# Mutating a minibinder against a bacterial sporulation protein

The target is a bacterial sporulation protein.

Target sequence: MHNPTGFIDPLGLAGCSLTKVNARDHDYVLKLTGSVYPQTFRHIDEAIKAGHPYIVTIQRETAKLNRKLSLKDVKTKKGADRDEWPMAMFKEGGHGASVRYIDPSDNRGAGSSIGKILSELPDGTKIRVEVLW

Starting binder sequence: VSAREEMREDIARFLATGEPPEDFVDDIRAHRRNSRGLSEAEARARIRRVFEEFAAVVGGGLDELVEAMYRAIRR

Modelled complex:
Amino acid sequence: MHNPTGFIDPLGLAGCSLTKVNARDHDYVLKLTGSVYPQTFRHIDEAIKAGHPYIVTIQRETAKLNRKLSLKDVKTKKGADRDEWPMAMFKEGGHGASVRYIDPSDNRGAGSSIGKILSELPDGTKIRVEVLW
Amino acid sequence: VSAREEMREDIARFLATGEPPEDFVDDIRAHRRNSRGLSEAEARARIRRVFEEFAAVVGGGLDELVEAMYRAIRR
């Protein structure tokens, strides 16, 4: 979608909105605008509807371990990225995560936007994730 | 070989040689960042809390993993 004001997103946060909240079981709401990265954000939406976590905890100490566990039986495929929900940067990722082959441009854009909007949040922060269409 | 067994082998090699696996470099950096300003006891406790849910994956090597990670973040 073209920005009506001509604004370019210099922070690379396209499709992501983060709002601090006062809730019992999460600290922020992360809203994902589905049309911006439709393949990755549809994977997230469908994974959540299928019962995968929608409240996730930032835990960067185990990101590589989680990726190793989530992708152990999913081979690389030419022309595709292996998208994980929950993402490896979340405590709830790893073994049993939903994995889907996604167009690399879509997947890397979505991952970069999510990673950047969460980059200043400390480990242990709890995020409720919602996909909007 | 399962991902569980590969992980156990990586940990055993790490403990034997003192060399962290290349795959864990970013994870070690996060542990080091989060342990800044903590006492030795506090740092070890935080590392243990992070890995408690992975005890089944590492096959009961939790004490060894905590020690190996603590030594790695001290460098």

Every structure and change in binding described here is computed, not measured.

## Round 1: D27R and E53Q

The D27R/E53Q variant should bind the target less tightly than the starting design. The binder's Asp27, on helix 2, hydrogen-bonds to the backbone of target Lys64, while its Glu53, on helix 3, forms a salt bridge with target Lys91. Removing acids near these lysines may be costly, but the variant has no reliable pose, and neither mutation can be blamed alone. Both are dropped.

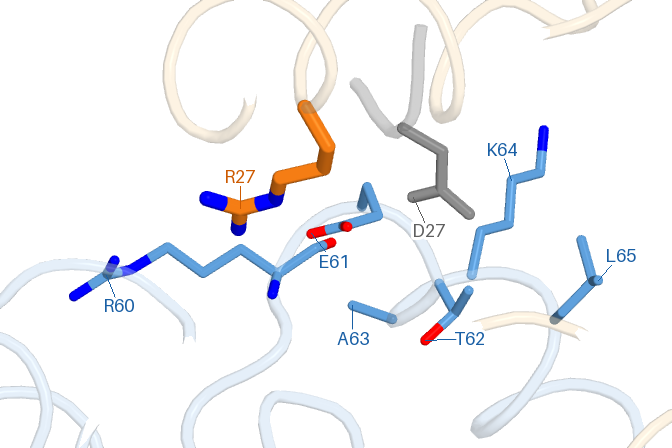
D27R near target Glu61, Thr62 and Lys64, with the old side chain gray, the new one orange and target residues blue. Each close-up shows one of several predicted models, with close polar atoms joined by dashes; some don't hold up in repeat predictions, and the text doesn't count them.

## Round 2: E53V

The short version for E53V: likely worse binding. Valine cannot reproduce the salt bridge to target Lys91 and may be too short to compensate through packing, though its placement is uncertain. The binder keeps Glu53.

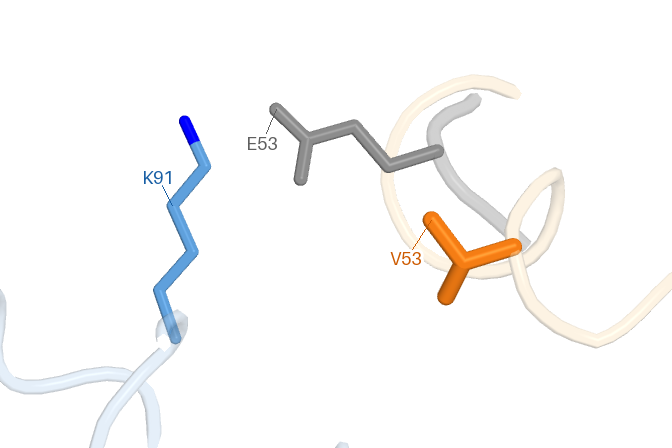
E53V beside target Lys91.

## Round 3: A3G and V57A

With A3G and V57A, the prediction is weaker binding. The binder's Ala3, on helix 1, rests against target Lys72, and its Val57, on helix 3, against target Leu69. Both mutations trim nonpolar surface, and glycine can also loosen a helix, but no dependable pose shows which matters. Neither is kept.

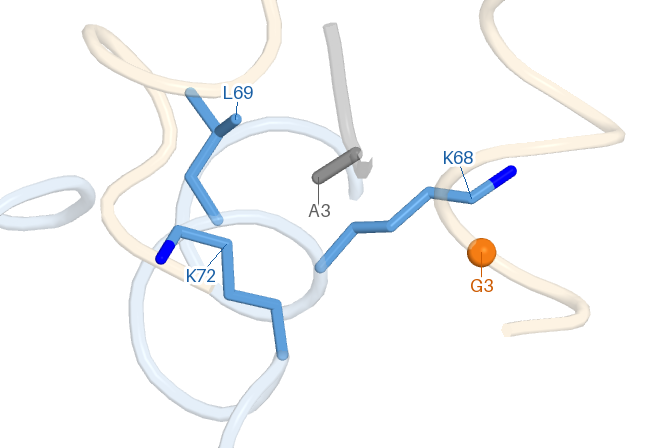
A3G laid onto the earlier design's pose, near target Lys68, Leu69 and Lys72.

## Round 4: H31K

The H31K variant is predicted to bind the target worse. The binder's His31, on helix 2, lies against target Glu61. Lysine could in principle pair with that acid, yet the complex cannot be modelled with confidence, suggesting that opposite charge is not enough here. The starting design stands.

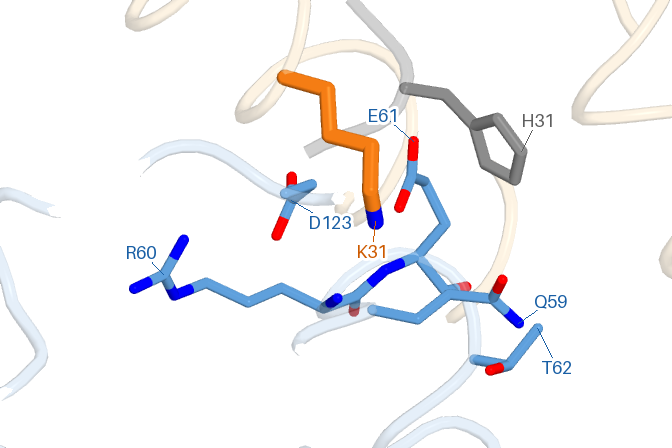
H31K laid onto the earlier design's pose, near target Arg60, Glu61 and Asp123.

## Round 5: E6M

Owing to E6M, the complex is expected to weaken. The binder's Glu6, on helix 1, has no stable target contact and the variant's pose is uncertain, so contacts do not explain the result. Glu6 stays.

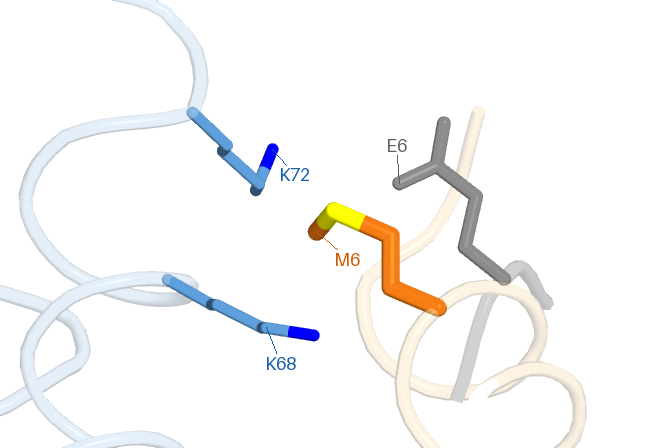
E6M near target Lys68 and Lys72.

## Round 6: H31L

The H31L variant should bind the target far more tightly than the starting design. Leucine lies against target Glu61 as histidine did, and may better suit the nonpolar stem of that side chain.

Elsewhere, binder Glu6 gains a salt bridge with target Lys68, and the backbone of binder Ala3 hydrogen-bonds to target Asp73. Binder Arg33 loses its salt bridge with target Asp123 but escapes the like charge of target Arg60. The benefit may therefore be spread across the interface. This becomes the best design so far.

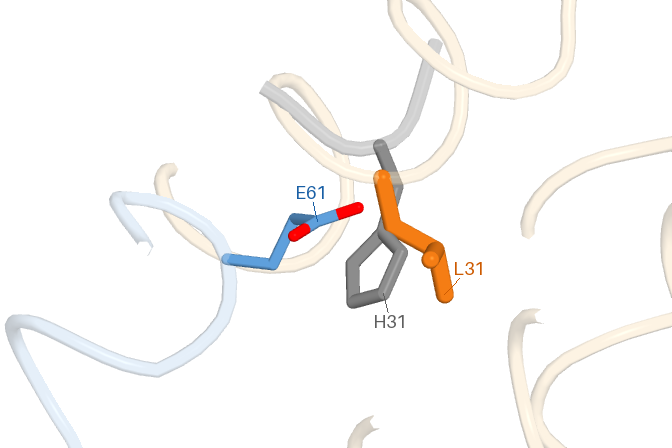
H31L beside target Glu61.

## Round 7: A3K

The short version for A3K: likely much worse binding. The binder's Ala3 touches target Lys72 and bonds through its backbone to target Asp73. A long, positive side chain could crowd this spot and repel Lys72, although no reliable pose confirms it. Ala3 stays.

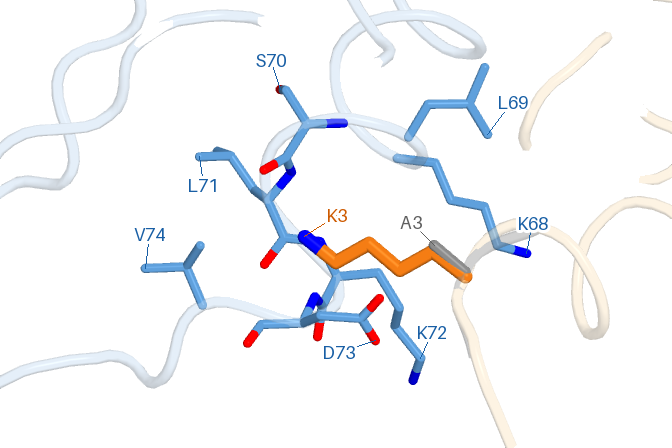
A3K laid onto the earlier design's pose, near target Lys68, Lys72 and Asp73.

## Round 8: F24G

For F24G, the prediction is weaker binding. The binder's Phe24, on helix 2, leans on target Leu65, whereas glycine makes no lasting contact. Helix 1 also loses the links to target Lys68 and Asp73 gained in round 6. The ring probably supplies both hydrophobic cover and structural support, and it is retained.

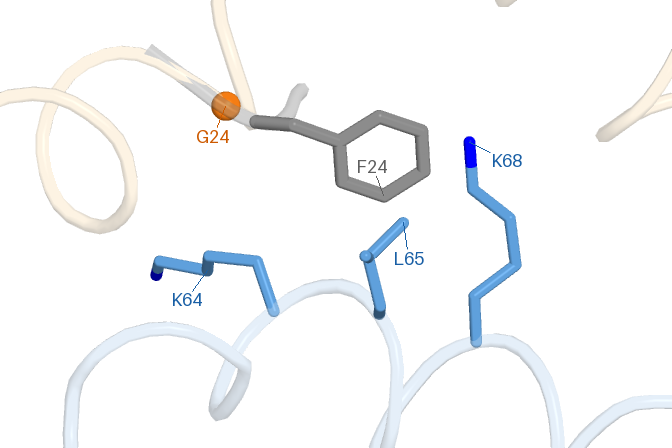
F24G near target Lys64, Leu65 and Lys68.

## Round 9: L31H and R46Q

The L31H/R46Q variant is predicted to bind far worse and has no trustworthy pose. Both binder positions face target Glu61: Leu31 through packing, and Arg46, on helix 3, through a salt bridge that glutamine cannot form. Undoing H31L could explain the drop by itself, so the cost of R46Q is unknown. Both are discarded.

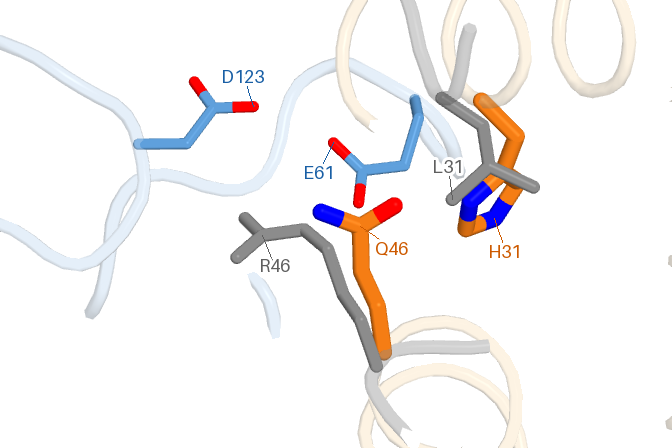
R46Q and L31H near target Glu61 and Asp123.

## Round 10: D27N and F54K

Owing to D27N and F54K, the modelled complex weakens sharply. The binder's Asp27 hydrogen-bonds to the target backbone at Ala63, Lys64 and Leu65, and asparagine keeps only the Lys64 bond. Binder Phe54, on helix 3, covers target Leu65 and Leu69. Lysine gives up Leu69 and bonds to target Asn66 and the backbone of Lys91 and Gly93. These polar bonds may not repay placing a charge beside leucines, but the mutations' effects cannot be separated. Neither is kept.

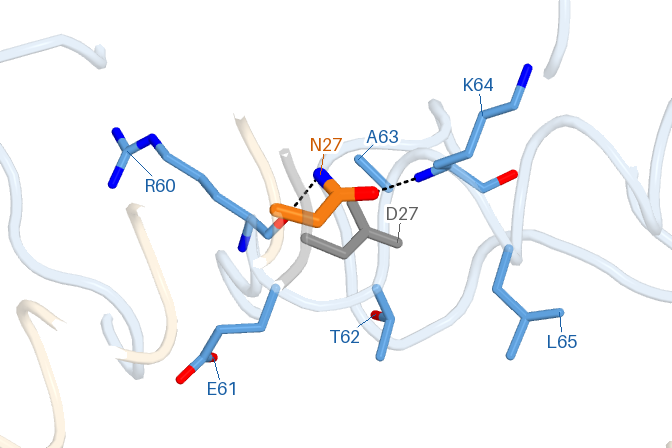
D27N near target Glu61, Ala63, Lys64 and Leu65.

## Round 11: F54I

The F54I variant should bind much less tightly than the best design so far. Isoleucine keeps contact with target Leu65 but trades Leu69 for Thr62. The binder shifts, losing hydrogen bonds to target Asp73 and Ala63. With these neighbours, the smaller, branched side chain seems unable to hold the same pose. Phe54 stays.

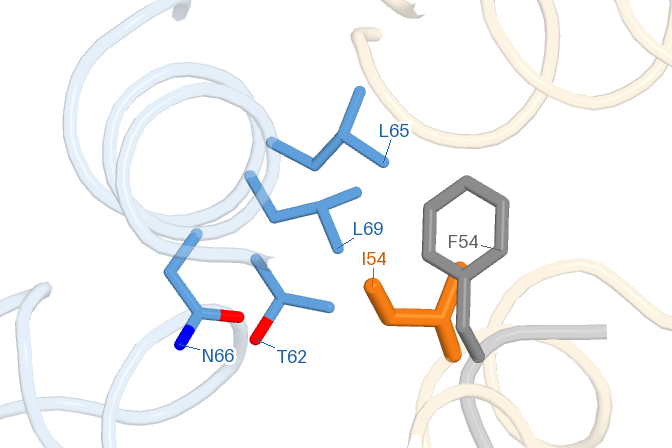
F54I among target Thr62, Leu65, Asn66 and Leu69.

## Round 12: V57R

The short version for V57R: likely worse binding. In the best design so far, binder Val57 sits against target His95. Arginine instead hydrogen-bonds to the backbone of target Gly93, and binder Phe51 loses touch with target Leu65. Here the bond apparently does not make up for the lost packing, and the mutation is set aside.

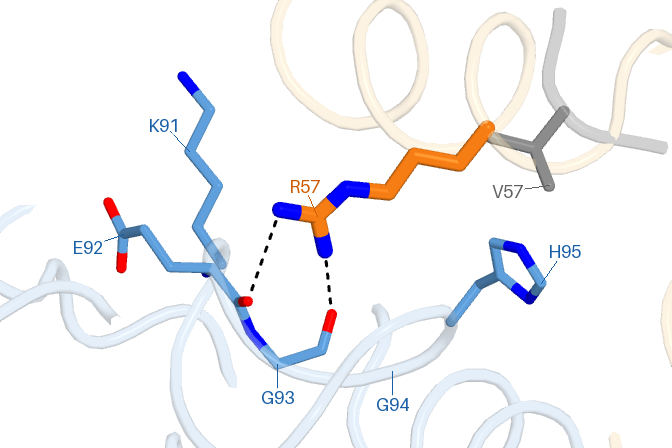
V57R near target Glu92, Gly93 and His95.

## Round 13: G61L

For G61L, the prediction is far weaker binding. The binder's Gly61 lies in a loop without stable target contacts, and the variant cannot be placed confidently, so contacts offer no explanation. The loop may need backbone angles that favor glycine. Gly61 stays.

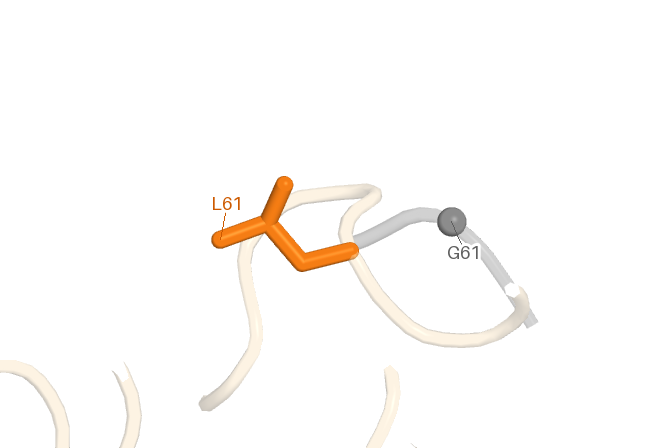
G61L, with no target residue close enough to be drawn.

## Round 14: D27V and V57R

The D27V/V57R variant is predicted to bind the target better. Binder Val27 gives up aspartate's hydrogen bonds to the target backbone and nestles against target Glu61 and Leu65. Binder Arg57 both lies against target His95 and bonds to its backbone. The binder's Arg49 and Glu52 gain contacts with target Lys91, although its Glu6 and Met7 lose theirs with target Lys68.

Since V57R alone is unfavorable, D27V appears to tip the balance, perhaps by extending the hydrophobic cover over Leu65, perhaps by letting the arginine sit better. Both mutations carry forward.

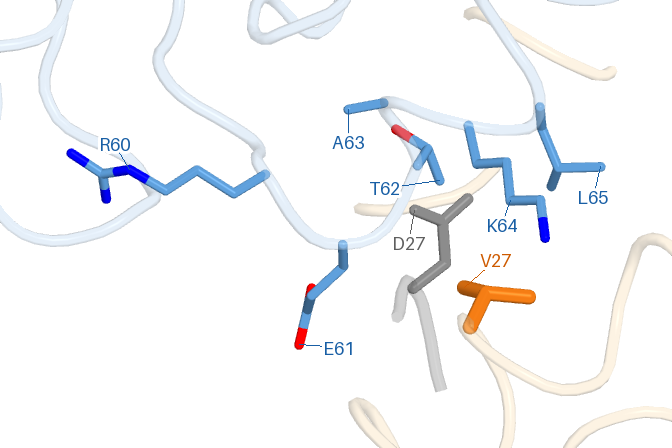
D27V near target Glu61, Lys64 and Leu65.

## Round 15: E53F and F54I

Owing to E53F and F54I, the complex is expected to strengthen. Binder Glu53 now touches target Lys91 without a salt bridge, and phenylalanine spreads across both Lys91 and Glu92, a reach that valine in round 2 probably lacks. Where binder Phe54 meets only target Leu69, isoleucine meets Thr62, Leu65 and Leu69. Binder Glu6 also regains its salt bridge with target Lys68.

The contrast with round 11 suggests that isoleucine depends on its surroundings, whether Phe53, the round 14 mutations or both. This variant becomes the best design so far.

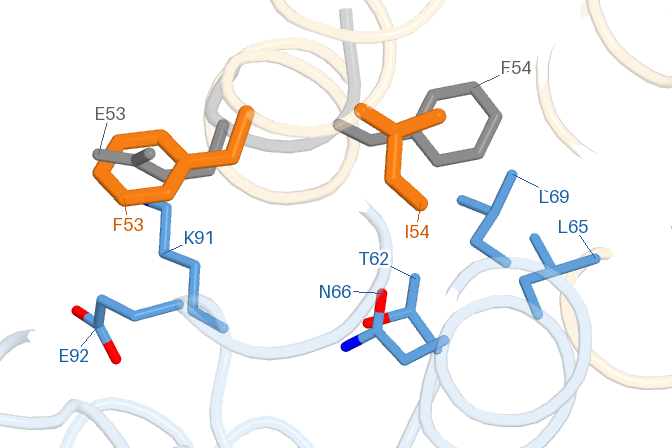
F54I and E53F near target Thr62, Leu65, Leu69, Lys91 and Glu92.

## Round 16: R4G and E6D

The R4G/E6D variant should bind far less tightly than the best design so far. On helix 1, binder Arg4 rests on target His95, which glycine only grazes. Binder Glu6 pairs with target Lys68 and Lys72, while the shorter aspartate reaches only Lys72. Packing on target Leu65 and Leu69 also thins. Lost reach and a less stable helix are both plausible causes, and neither mutation is kept.

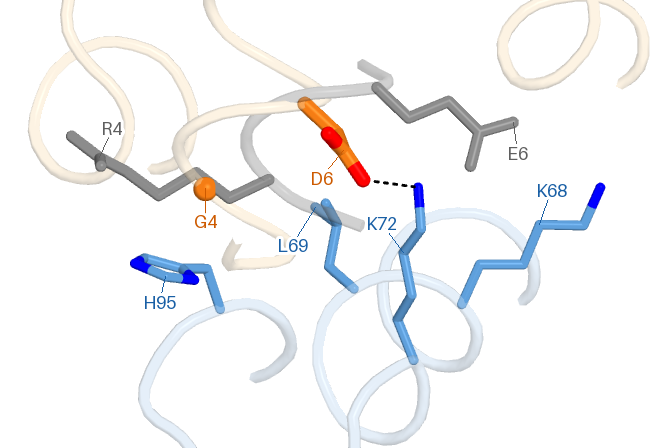
E6D and R4G near target Lys68, Lys72 and His95.

## Round 17: R4H

The short version for R4H: likely much worse binding. Histidine still touches target His95, but binder Glu6 loses its salt bridge with target Lys68, and binder Phe51 and Val58 part from target Leu65 and Leu69, respectively. Arginine may help seat the wider interface, and it stays.

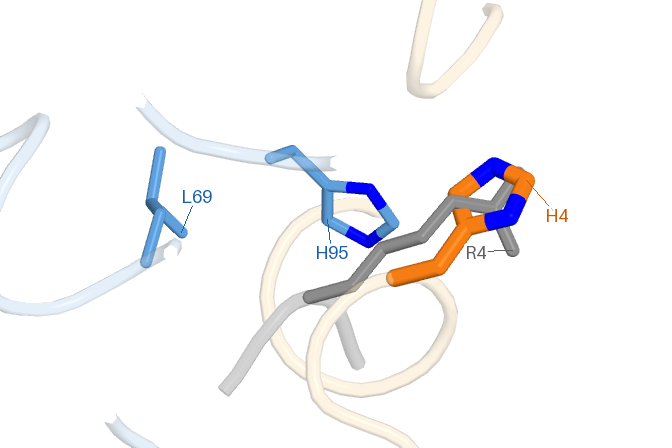
R4H near target Leu69 and His95.

## Round 18: M7L

For M7L, the prediction is far weaker binding. The binder's Met7, on helix 1, spans target Leu65 and Leu69, whereas leucine reaches only Leu69. Binder Glu6, Phe51 and Ile54 also lose contacts. Methionine's longer, flexible chain probably fits where a branched one cannot, so Met7 stays.

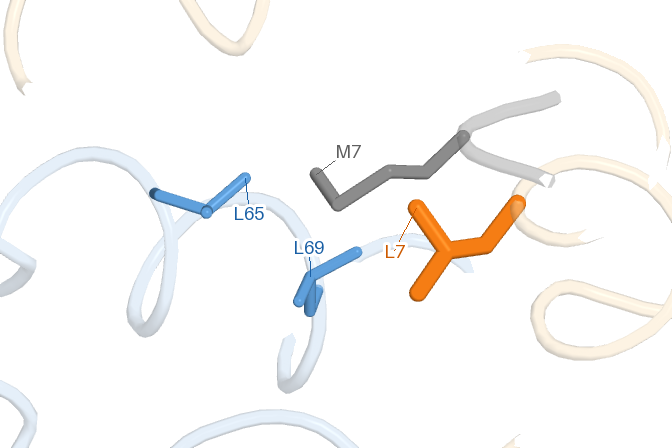
M7L beside target Leu65 and Leu69.

## The best design overall

The round 15 design carries D27V, H31L, E53F, F54I and V57R. Its interface is modelled with confidence, and it is predicted to bind far better than the starting design.

Final binder sequence: VSAREEMREDIARFLATGEPPEDFVDVIRALRRNSRGLSEAEARARIRRVFEFIAARVGGGLDELVEAMYRAIRR

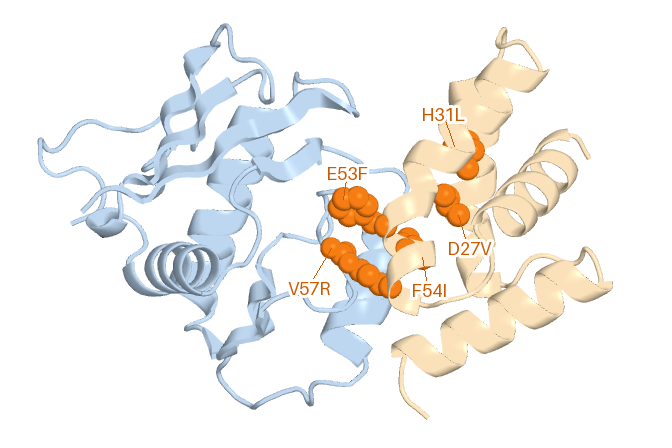
The whole final complex, with the target pale blue, the binder pale orange and side chains that differ from the start as orange spheres.

## What this target wants from a binder

The predictions favor hydrophobic cover over the target's helical Leu65 and Leu69, supplied by binder Met7, Phe24, Val27, Phe51, Ile54 and Val58. Shape matters too: methionine is preferred to leucine at position 7, and Ile54 is favored only alongside other mutations.

Around that patch, the favored design sets acids against lysines: binder Glu6 reaches target Lys68 and Lys72, binder Asp23 pairs with Lys68, and binder Asp26 with target Lys64. Target Glu61 takes a salt bridge from binder Arg46 and a hydrogen bond from binder Asn34, while nearby binder position 31 does better with leucine than with histidine or lysine. Along the target loop from Lys91 to His95, the models favor large binder side chains, namely Arg4, Phe53 and Arg57, with Glu52 pairing with Lys91.

The predictions disfavor lysine at binder position 3, shorter replacements for Arg4, methionine in place of Glu6, glycine in place of Phe24 and leucine in place of the loop's Gly61. They also favor judging mutations in context, since V57R and F54I are each predicted to weaken binding alone, yet both belong to the best design.